Recognition of the flagellar chaperone FliS by a designed three-helix minibinder

The target is FliS, a flagellar secretion chaperone from a Clostridia bacterium, possibly represented here by one domain. In the bacterial cell, FliS holds flagellin subunits until they are exported.

Target sequence (FliS): MSLAYNPYSQYKKQAVTTANPGKLLIMLFDGALKFSGRARLAIEENDIEQANNYIKKCQDIIDELTSSLNMDYEISKQLYPLYEYINHQFLQANIHKDTRFLDEADKLLRDFRATWLEASKIVKKSGGELGEQS

The binder is a minibinder of 92 residues whose three helices are joined by loops.

Starting design (binder): NEKKEKEKLYQKLKLFIQALALIRKDLMDEYKKEKKSENPDEDELDEILAQIDEVDEDIDNGLDYIKKNKLVPDKEFRKFKKEIKKEIEESD

Here is the predicted structure of the unmutated complex.
């Protein structure tokens, strides 16, 4: 089933069944980090075919994020080079079979994920305290 | 120092709010697509609207937090808020 092997499509379908649109982004970053971890193990075991397969799954997630950008939005002008750099790190990891490129990609994904979660927590806490009917 | 911490926090919240506006655009497009289908699913339409409402609340709370805590000068805040409100109006 072609849809079953497309990790972006699977995560997007799961996120649609929740009431939290920010959760899709977290699920996508976690998915990419999961596949990156599996690619790392495959590289360490010299399983080149599985390393390639898992790195391609990482790139599929980042490609979908990139394709969803609208360049009329200022944030997309910042996200596009970030996503392109992450994809370049995954490409380099696959070409060289070198987990240090996975480390760089993972760091950027974790940093963005942490920023998102921190901002979300601040906004939700403020809304509960500041937006409540007094 | 405190000025550097306020700037870092501003950049995090700005990124979050800007990304929420982009997500809101996608949700609005999804809503319009389902509403124009031959047999619109009313439960799905209600769910998408609930998600848009949550995003709008998060955007407003984030903007209010930036202003109340004076994370950036008023001129820069007003420019940013105007940009966000314009993006929302254009997606509606």
């Amino acid at each position: 089933m072609s849809l079953a092997y497309n990790p972006y499509s699977q995560y997007k379908k799961q996120a649609v069944t929740t009431a939290n649109p920010g959760k899709l982004l977290i699920m996508l970053f976690d998915g990419a980090l999961k596949f990156s971890g599996r690619a790392r193990l495959a590289i360490e075991e010299n399983d080149i075919e599985q390393a390639n397969n898992y790195i391609k799954k990482c790139q599929d997630i980042i490609d979908e994020l990139t394709s969803s950008l609208n360049m009329d939005y200022e944030i997309s002008k910042q996200l596009y080079p970030l996503y392109e750099y992450i994809n370049h790190q995954f490409l380099q990891a696959n070409i060289h079979k070198d987990t240090r490129f996975l480390d760089e990609a993972d760091k950027l994904l974790r940093d963005f994920r942490a920023t998102w979660l921190e901002a979300s927590k601040i906004v939700k806490k403020s809304g509960g305290e500041l937006g409540e009917q007094s | 120092n405190e000025k550097k911490e306020k700037e870092k926090l501003y950049q995090k919240l700005k990124l979050f709010i800007q990304a929420l506006a982009l997500i809101r655009k996608d949700l609005m497009d999804e809503y319009k697509k389902e509403k124009k289908s031959e047999n619109p699913d009313e439960d799905e339409l209600d769910e998408i609207l609930a998600q848009i409402d949550e995003v709008d609340e998060d955007i407003d709370n984030g903007l209010d937090y930036i202003k109340k805590n004076k994370l950036v000068p008023d001129k820069e805040f007003r420019k940013f808020k105007k940009e966000i409100k314009k993006e929302i109006e254009e997606s509606d």

All structures and outcomes below are computed, not measured: they are in silico predictions resting on a model's own estimate of the interface, and whether any of these designs binds in reality is unknown.

The site on FliS is a largely helical surface with an apolar centre and a charged rim. The target's Y73, I75, F112, W116, A119, I122 and V123 offer aromatic and aliphatic surface, with P21 to one side, while its E74, E118 and K124 supply charge. In the starting model, helix 1 of the binder covers most of this ground. Binder residues L13, L15, F16, A19, L20 and I23 face the apolar centre, L22 and K25 lie against the target's Y73, and K12 forms a salt bridge with the target's E118. Helix 2 adds Y65 against the target's I122 and acidic residues near its K124, and helix 3 reaches Y73 through E87. Each trial below altered the best design so far.

1. The first trial was N61L/Y65I, both in helix 2 of the binder. The double mutation seemed to diminish predicted affinity greatly, and it was not kept. Before the change, N61 only grazed the target's V123 and G127, while Y65 lay against I122. The variant gave no reliably modelled complex, so its new contacts cannot be described. Loss of the tyrosine's aromatic surface may have contributed, but the pair was tested together and neither mutation can be singled out.

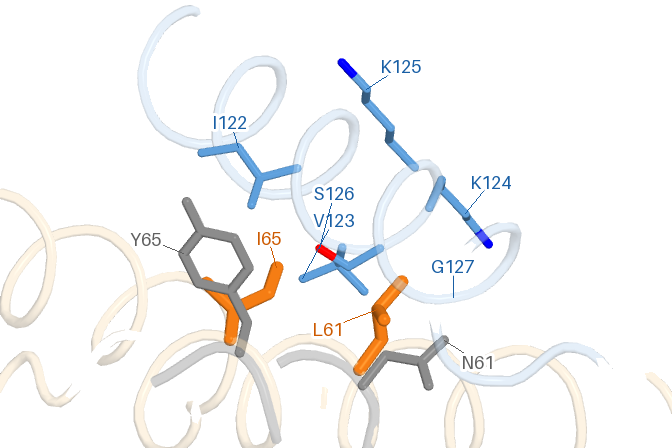
N61L/Y65I laid onto the earlier design's pose, with the old side chains in gray, the new ones in orange and the target's residues, including I122, V123 and G127, in blue. These views use one predicted model apiece and draw its polar contacts as dashes; the text counts only contacts that most of the models share.

2. Trial 2 was A19I, in the middle of helix 1. Relative to the best design so far, predicted binding improved, and A19I was carried forward. The original alanine touched only the target's W116. The isoleucine kept that contact and also reached L79 and F112. The likely reason is size: a larger apolar side chain covers more of an apolar surface than a methyl group can.

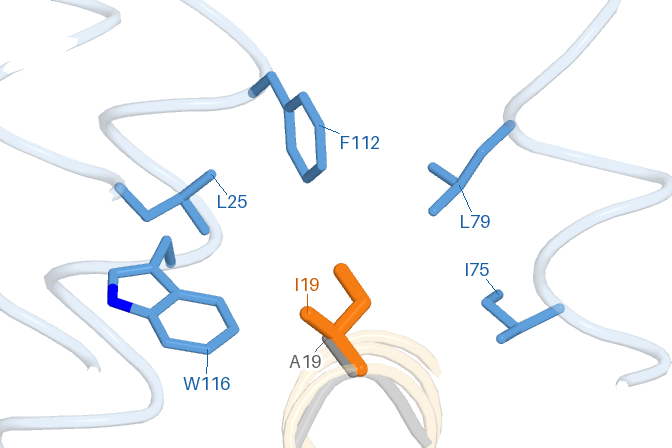
A19I beside the target's L79, F112 and W116.

3. Trial 3 was Y65Q, a single mutation in helix 2. Scoring suggested poorer binding to the target, and the tyrosine was retained. Y65 had rested on the target's I122. Q65 still did so, and it gained contact and a hydrogen bond with S126, while K25 of the binder lost its contact with Y73. The new hydrogen bond evidently did not compensate in the prediction, perhaps because a polar amide is a poorer partner for I122 than an aromatic ring.

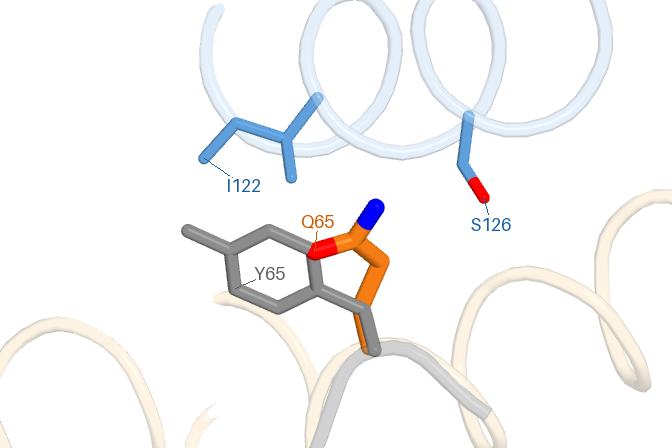
Y65Q beside the target's I122 and S126.

4. Trial 4 was L13K/E47S, one mutation in helix 1 and one in helix 2. With both in place, the predicted association of the binder with the target deteriorated severely, and the best design so far stood. L13 had packed against the target's A119, and E47 against V16. No trustworthy arrangement was modelled for the variant. Placing a charged lysine where an apolar leucine had met an alanine is a plausible cause, though the effect of E47S was not separated from it.

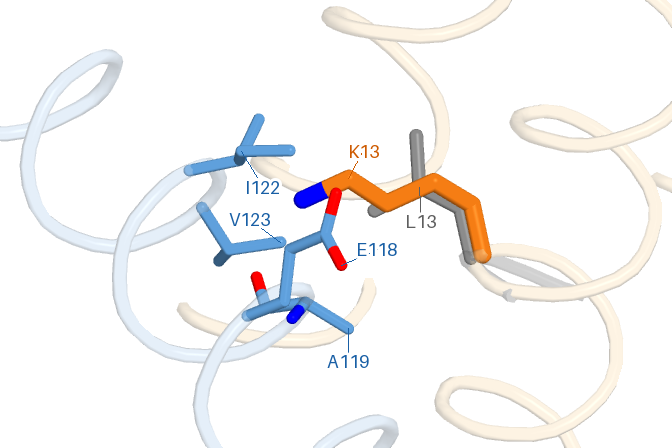
L13K laid onto the earlier design's pose, near the target's E118, A119, I122 and V123.

5. Trial 5 was F16Y/A21S, both in helix 1. In terms of predicted binding, the pair was an improvement over the best design so far, and both mutations were carried forward. Residue 16 lay against the target's W116, A119, S120 and V123 before and after, so the aromatic ring kept its place while gaining a hydroxyl group. Residue 21 made only slight contact with Y73 in either form. The contacts therefore do not explain the gain, nor do they show which mutation was responsible.

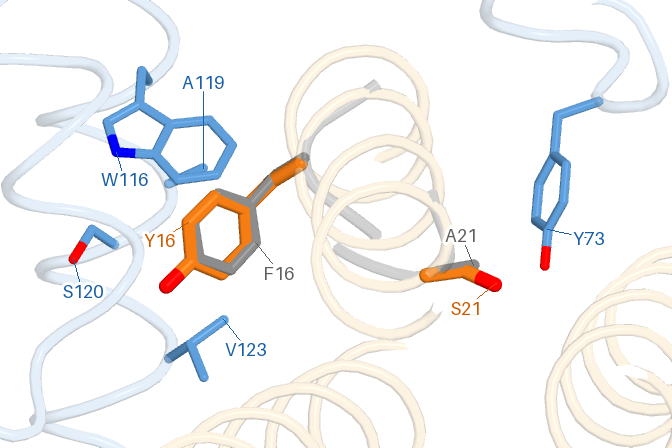
F16Y/A21S beside the target's Y73, W116, A119, S120 and V123.

6. Trial 6 was I19L/E87T, in helices 1 and 3. By prediction, the double mutant should bind the target far less avidly than the best design so far, and it was set aside. L19 met the same target residues as I19 had, namely L79, F112 and W116, and T87 stayed against Y73 as E87 had. The one recorded loss lay elsewhere, where L22 of the binder no longer touched N70. These contacts do not account for so large a fall, and the two mutations were not tested apart.

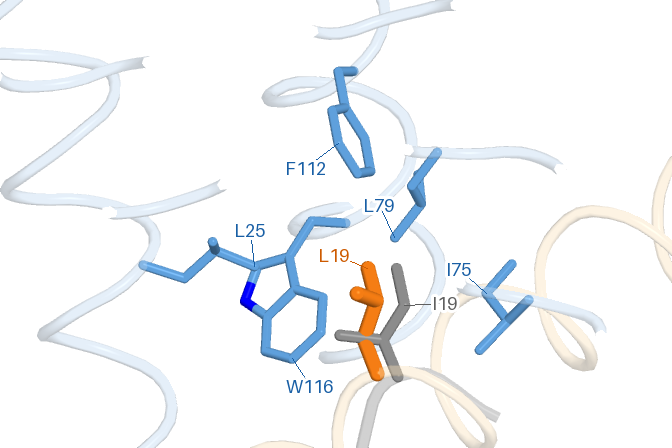
I19L beside the target's I75, L79, F112 and W116.

7. Trial 7 was K12R/K25V/L27N, all in helix 1. The triple mutation seemed to diminish predicted affinity greatly, and none of it was kept. K12 had packed against the target's T115 and E118 and formed a salt bridge with E118, K25 had rested on Y73, and L27 had touched P21. The model offered no dependable pose for the variant. K12R preserves the positive charge, whereas K25V removes one and L27N puts a polar group where an apolar one had been. The latter two may be the likelier sources of trouble, but the trial cannot settle it.

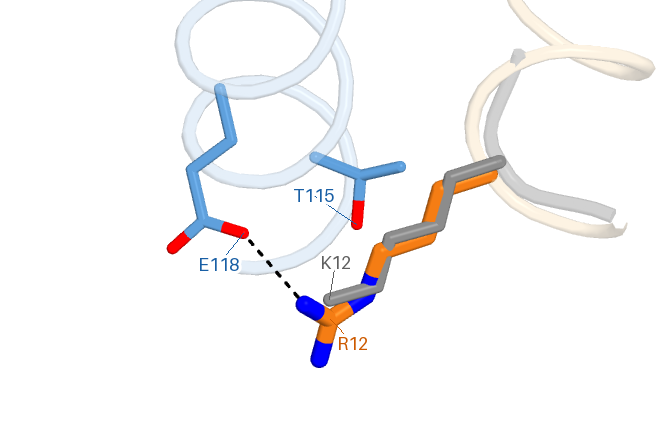
K12R beside the target's T115 and E118.

8. Trial 8 was Q18W/L22V/K25E, again all in helix 1. Relative to the best design so far, predicted binding deteriorated sharply, and the earlier residues stayed. Q18 had lain on the target's I75, L22 on N70, Y73 and I75, and K25 on Y73. The variant lacked a credible modelled pose. It combined a much bulkier side chain, a smaller one and a reversed charge within a short stretch of helix, and the loss cannot be divided among them.

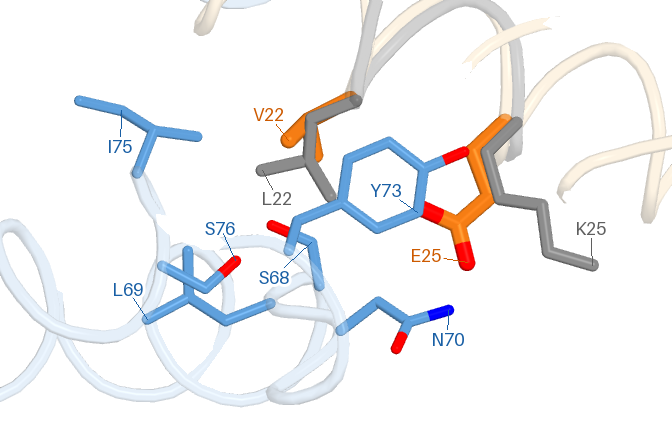
L22V and K25E laid onto the earlier design's pose, near the target's N70, Y73 and I75.

9. Trial 9 was Y16I, a single mutation in helix 1. Scoring suggested much poorer binding to the target, and Y16 was retained. The tyrosine had packed against W116, A119, S120 and V123 of the target. With isoleucine the complex could not be modelled with confidence. Because this mutation stood alone, the predicted loss belongs to it. Phenylalanine and tyrosine had both been accommodated here, so the position seems to call for an aromatic ring, and apolar character alone does not suffice.

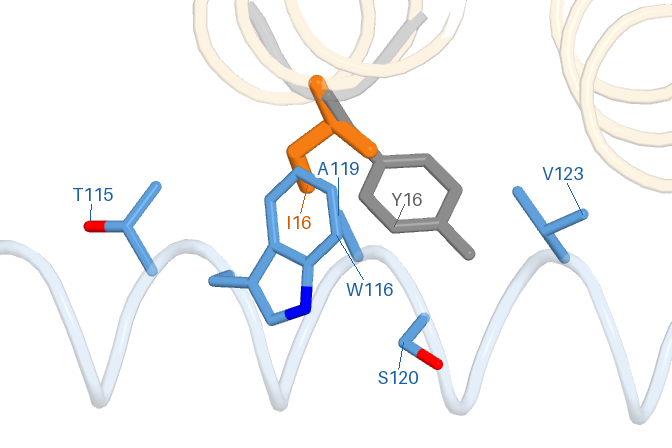
Y16I laid onto the earlier design's pose, near the target's W116, A119, S120 and V123.

10. Trial 10 was K12M/L20V/I23K, all in helix 1. With these mutations, the predicted association with the target deteriorated greatly, and the best design so far was unchanged. M12 still packed against T115 and E118 and added A119, but the salt bridge between K12 and the target's E118 was gone. V20 stayed on W116, as L20 had. I23 had made light contact with P21 and W116, whereas K23 packed on P21 alone. Elsewhere N61 gained V123, while L27 lost P21 and Y65 lost S126. The missing charge pair may have mattered, but the three mutations were not separated.

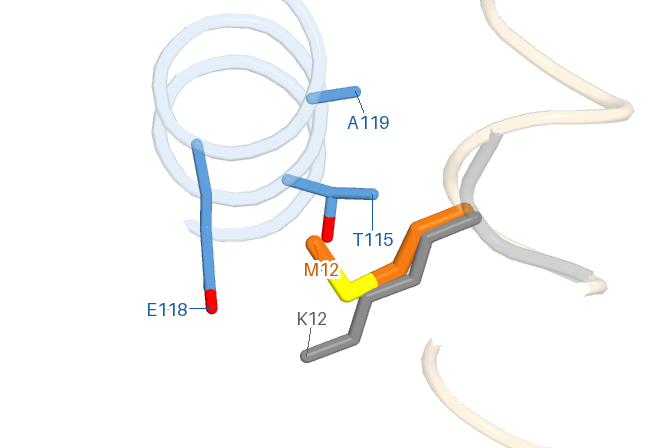
K12M beside the target's T115, E118 and A119.

11. Trial 11 was Q18M, in helix 1. In terms of predicted binding, it was a step backward from the best design so far, and the glutamine was kept. Q18 had packed on the target's I75, and M18 held that contact and added E74. At the same time, L15 lost its contact with I75 and L22 lost N70. The apolar side chain thus gained ground of its own, perhaps at the expense of its neighbours.

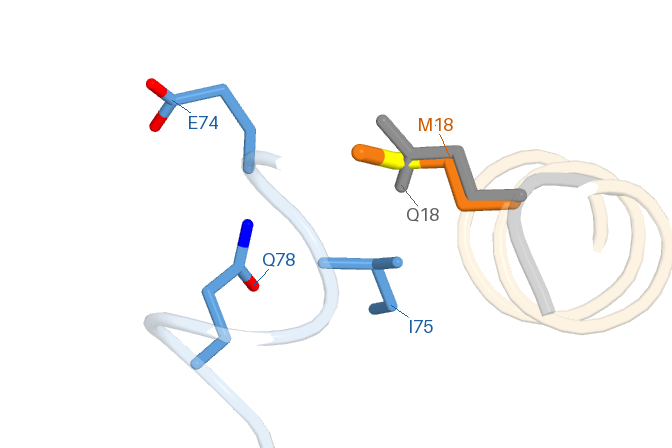
Q18M beside the target's E74, I75 and Q78.

12. Trial 12 was Y65E, in helix 2. By prediction, this mutant should bind the target much less avidly than the best design so far, and Y65 remained. The tyrosine had packed on I122 and S126. The glutamate kept contact with I122 and formed a hydrogen bond with S126, while L22 lost N70 and N61 lost G127. As with glutamine at this position, a polar contact with S126 did not rescue the prediction, and a negative charge is probably ill suited to the apolar I122.

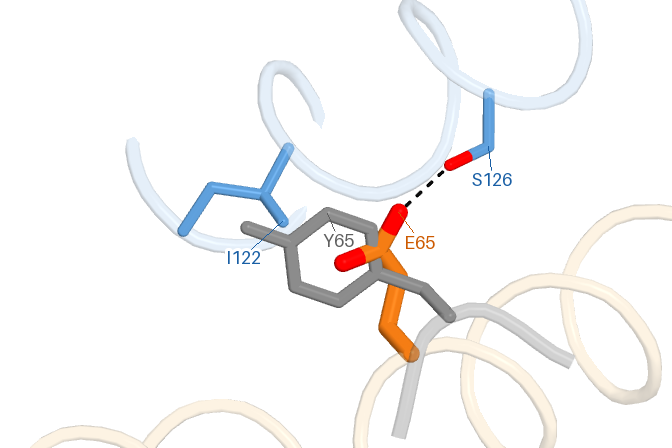
Y65E beside the target's I122 and S126.

13. Trial 13 was L22F/E87D, in helices 1 and 3. The pair seemed to diminish predicted affinity greatly, and it was not adopted. L22 had packed against the target's N70, Y73 and I75, whereas F22 met S68 and L69 instead. D87 kept the contact with Y73 that E87 had made. The larger ring probably did not fit the space the leucine had occupied, although a contribution from E87D cannot be excluded.

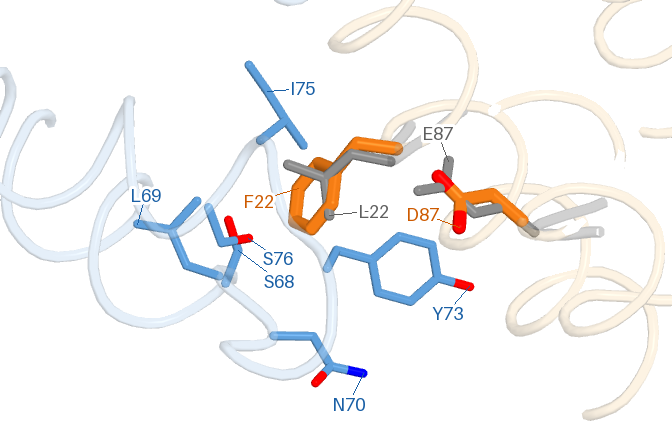
L22F/E87D beside the target's S68, L69, N70, Y73 and I75.

14. Trial 14 was D58N, in helix 2. Relative to the best design so far, predicted binding was essentially unchanged, and the mutation was not carried forward. D58 had packed on V123 and formed a salt bridge with the target's K124. N58, which has no charge, lost the salt bridge and only brushed P21 and V123. L27 and Q51 also lost contact with P21, and E54 lost its own salt bridge with K124. Charge pairing with K124 therefore seems to add little to the prediction.

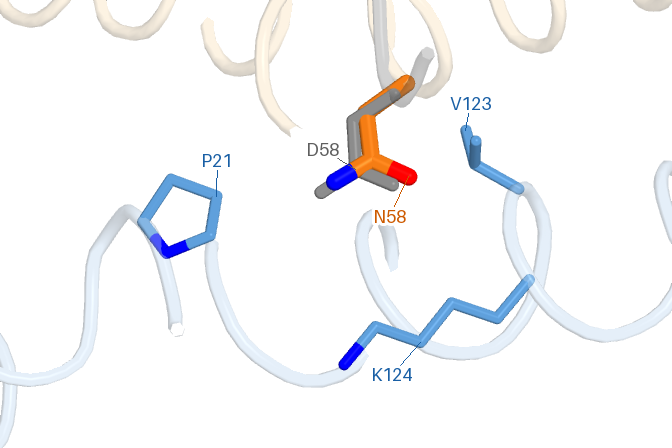
D58N beside the target's P21, V123 and K124.

15. Trial 15 was L15F/E44F, in helices 1 and 2. Scoring suggested better binding to the target, and both mutations were carried forward. L15 had packed on I75 and F112, and F15 kept both and added T115. E44 had no lasting contact with the target, whereas F44 lay against K13 and V16. L27 lost P21 and Q51 lost A19. Added aromatic surface at both positions is a reasonable explanation, but their shares are unknown.

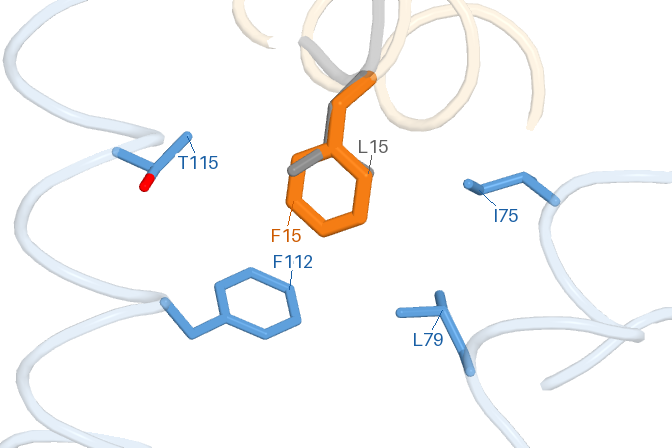
L15F beside the target's I75, L79, F112 and T115.

16. Trial 16 was I23M/A50S/E83K, with one mutation in each helix. With all three, the predicted association with the target improved, and all were carried forward. I23 had packed on W116, and M23 kept that contact while adding P21 and L25. Residue 50 had no steady contact in either form. K83 came lightly against the target's E74, where its charge is at least opposite. Elsewhere I19 gained I75, L27 regained P21, and E34 formed a salt bridge with K13, while Y16 lost a hydrogen bond to S120 and V55 lost P21. The longer reach of methionine may have helped, but the trial does not isolate it.

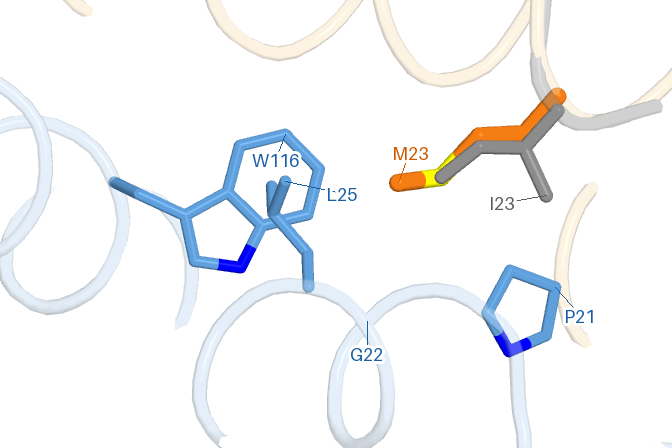
I23M beside the target's P21, G22, L25 and W116.

The design that emerged from trial 16 was the best overall, and its predicted binding was far better than that of the starting design. It carries L15F, F16Y, A19I, A21S, I23M, A50S, E83K and E44F, and its interface was modelled with confidence.

Final design (binder): NEKKEKEKLYQKLKFYIQILSLMRKDLMDEYKKEKKSENPDEDFLDEILSQIDEVDEDIDNGLDYIKKNKLVPDKEFRKFKKKIKKEIEESD

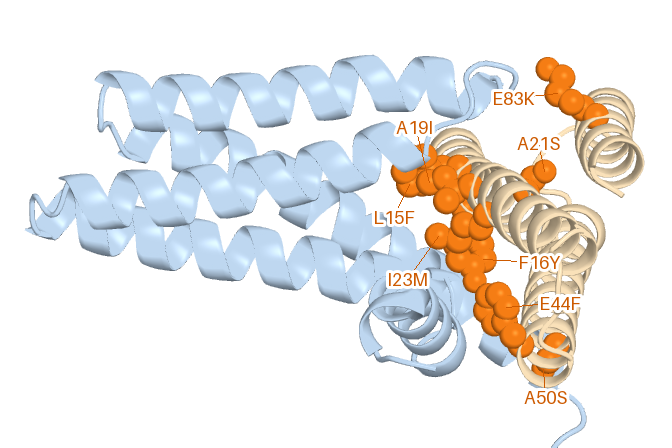
The whole final complex, with the target in pale blue, the binder in pale orange and the side chains that differ from the start shown as orange spheres.

What this target wants from a binder, so far as the predictions show, is a first helix with a well-fitted apolar face. Position 16 carries much of the interface and favors an aromatic side chain against W116, A119, S120 and V123; isoleucine there was strongly disfavored. Position 19 favors isoleucine over alanine, beside L79, F112 and W116; leucine fared badly, but only in company with E87T. Phenylalanine at 15 and methionine at 23 belong to favorable combinations, without proof of their separate worth. Leucine at 22 is best left alone, since both replacements came in losing combinations. Glutamine at 18 was preferred to methionine, even though it lies on the apolar I75.

In helix 2, position 65 favors tyrosine against I122. Glutamine and glutamate each weakened the prediction despite hydrogen bonding to S126, so a polar contact is a poor exchange for the ring. Phenylalanine at 44, near K13 and V16, was favorable together with L15F.

Charge appears to matter unevenly. Lysine at 12, paired with E118, is prudent to keep, though its replacements were tested only alongside other changes. The salt bridge from D58 to K124 seems dispensable. The predictions counsel against lysine at 13 and asparagine at 27, where apolar residues meet A119 and P21, but with some doubt, because each was tried only in combination.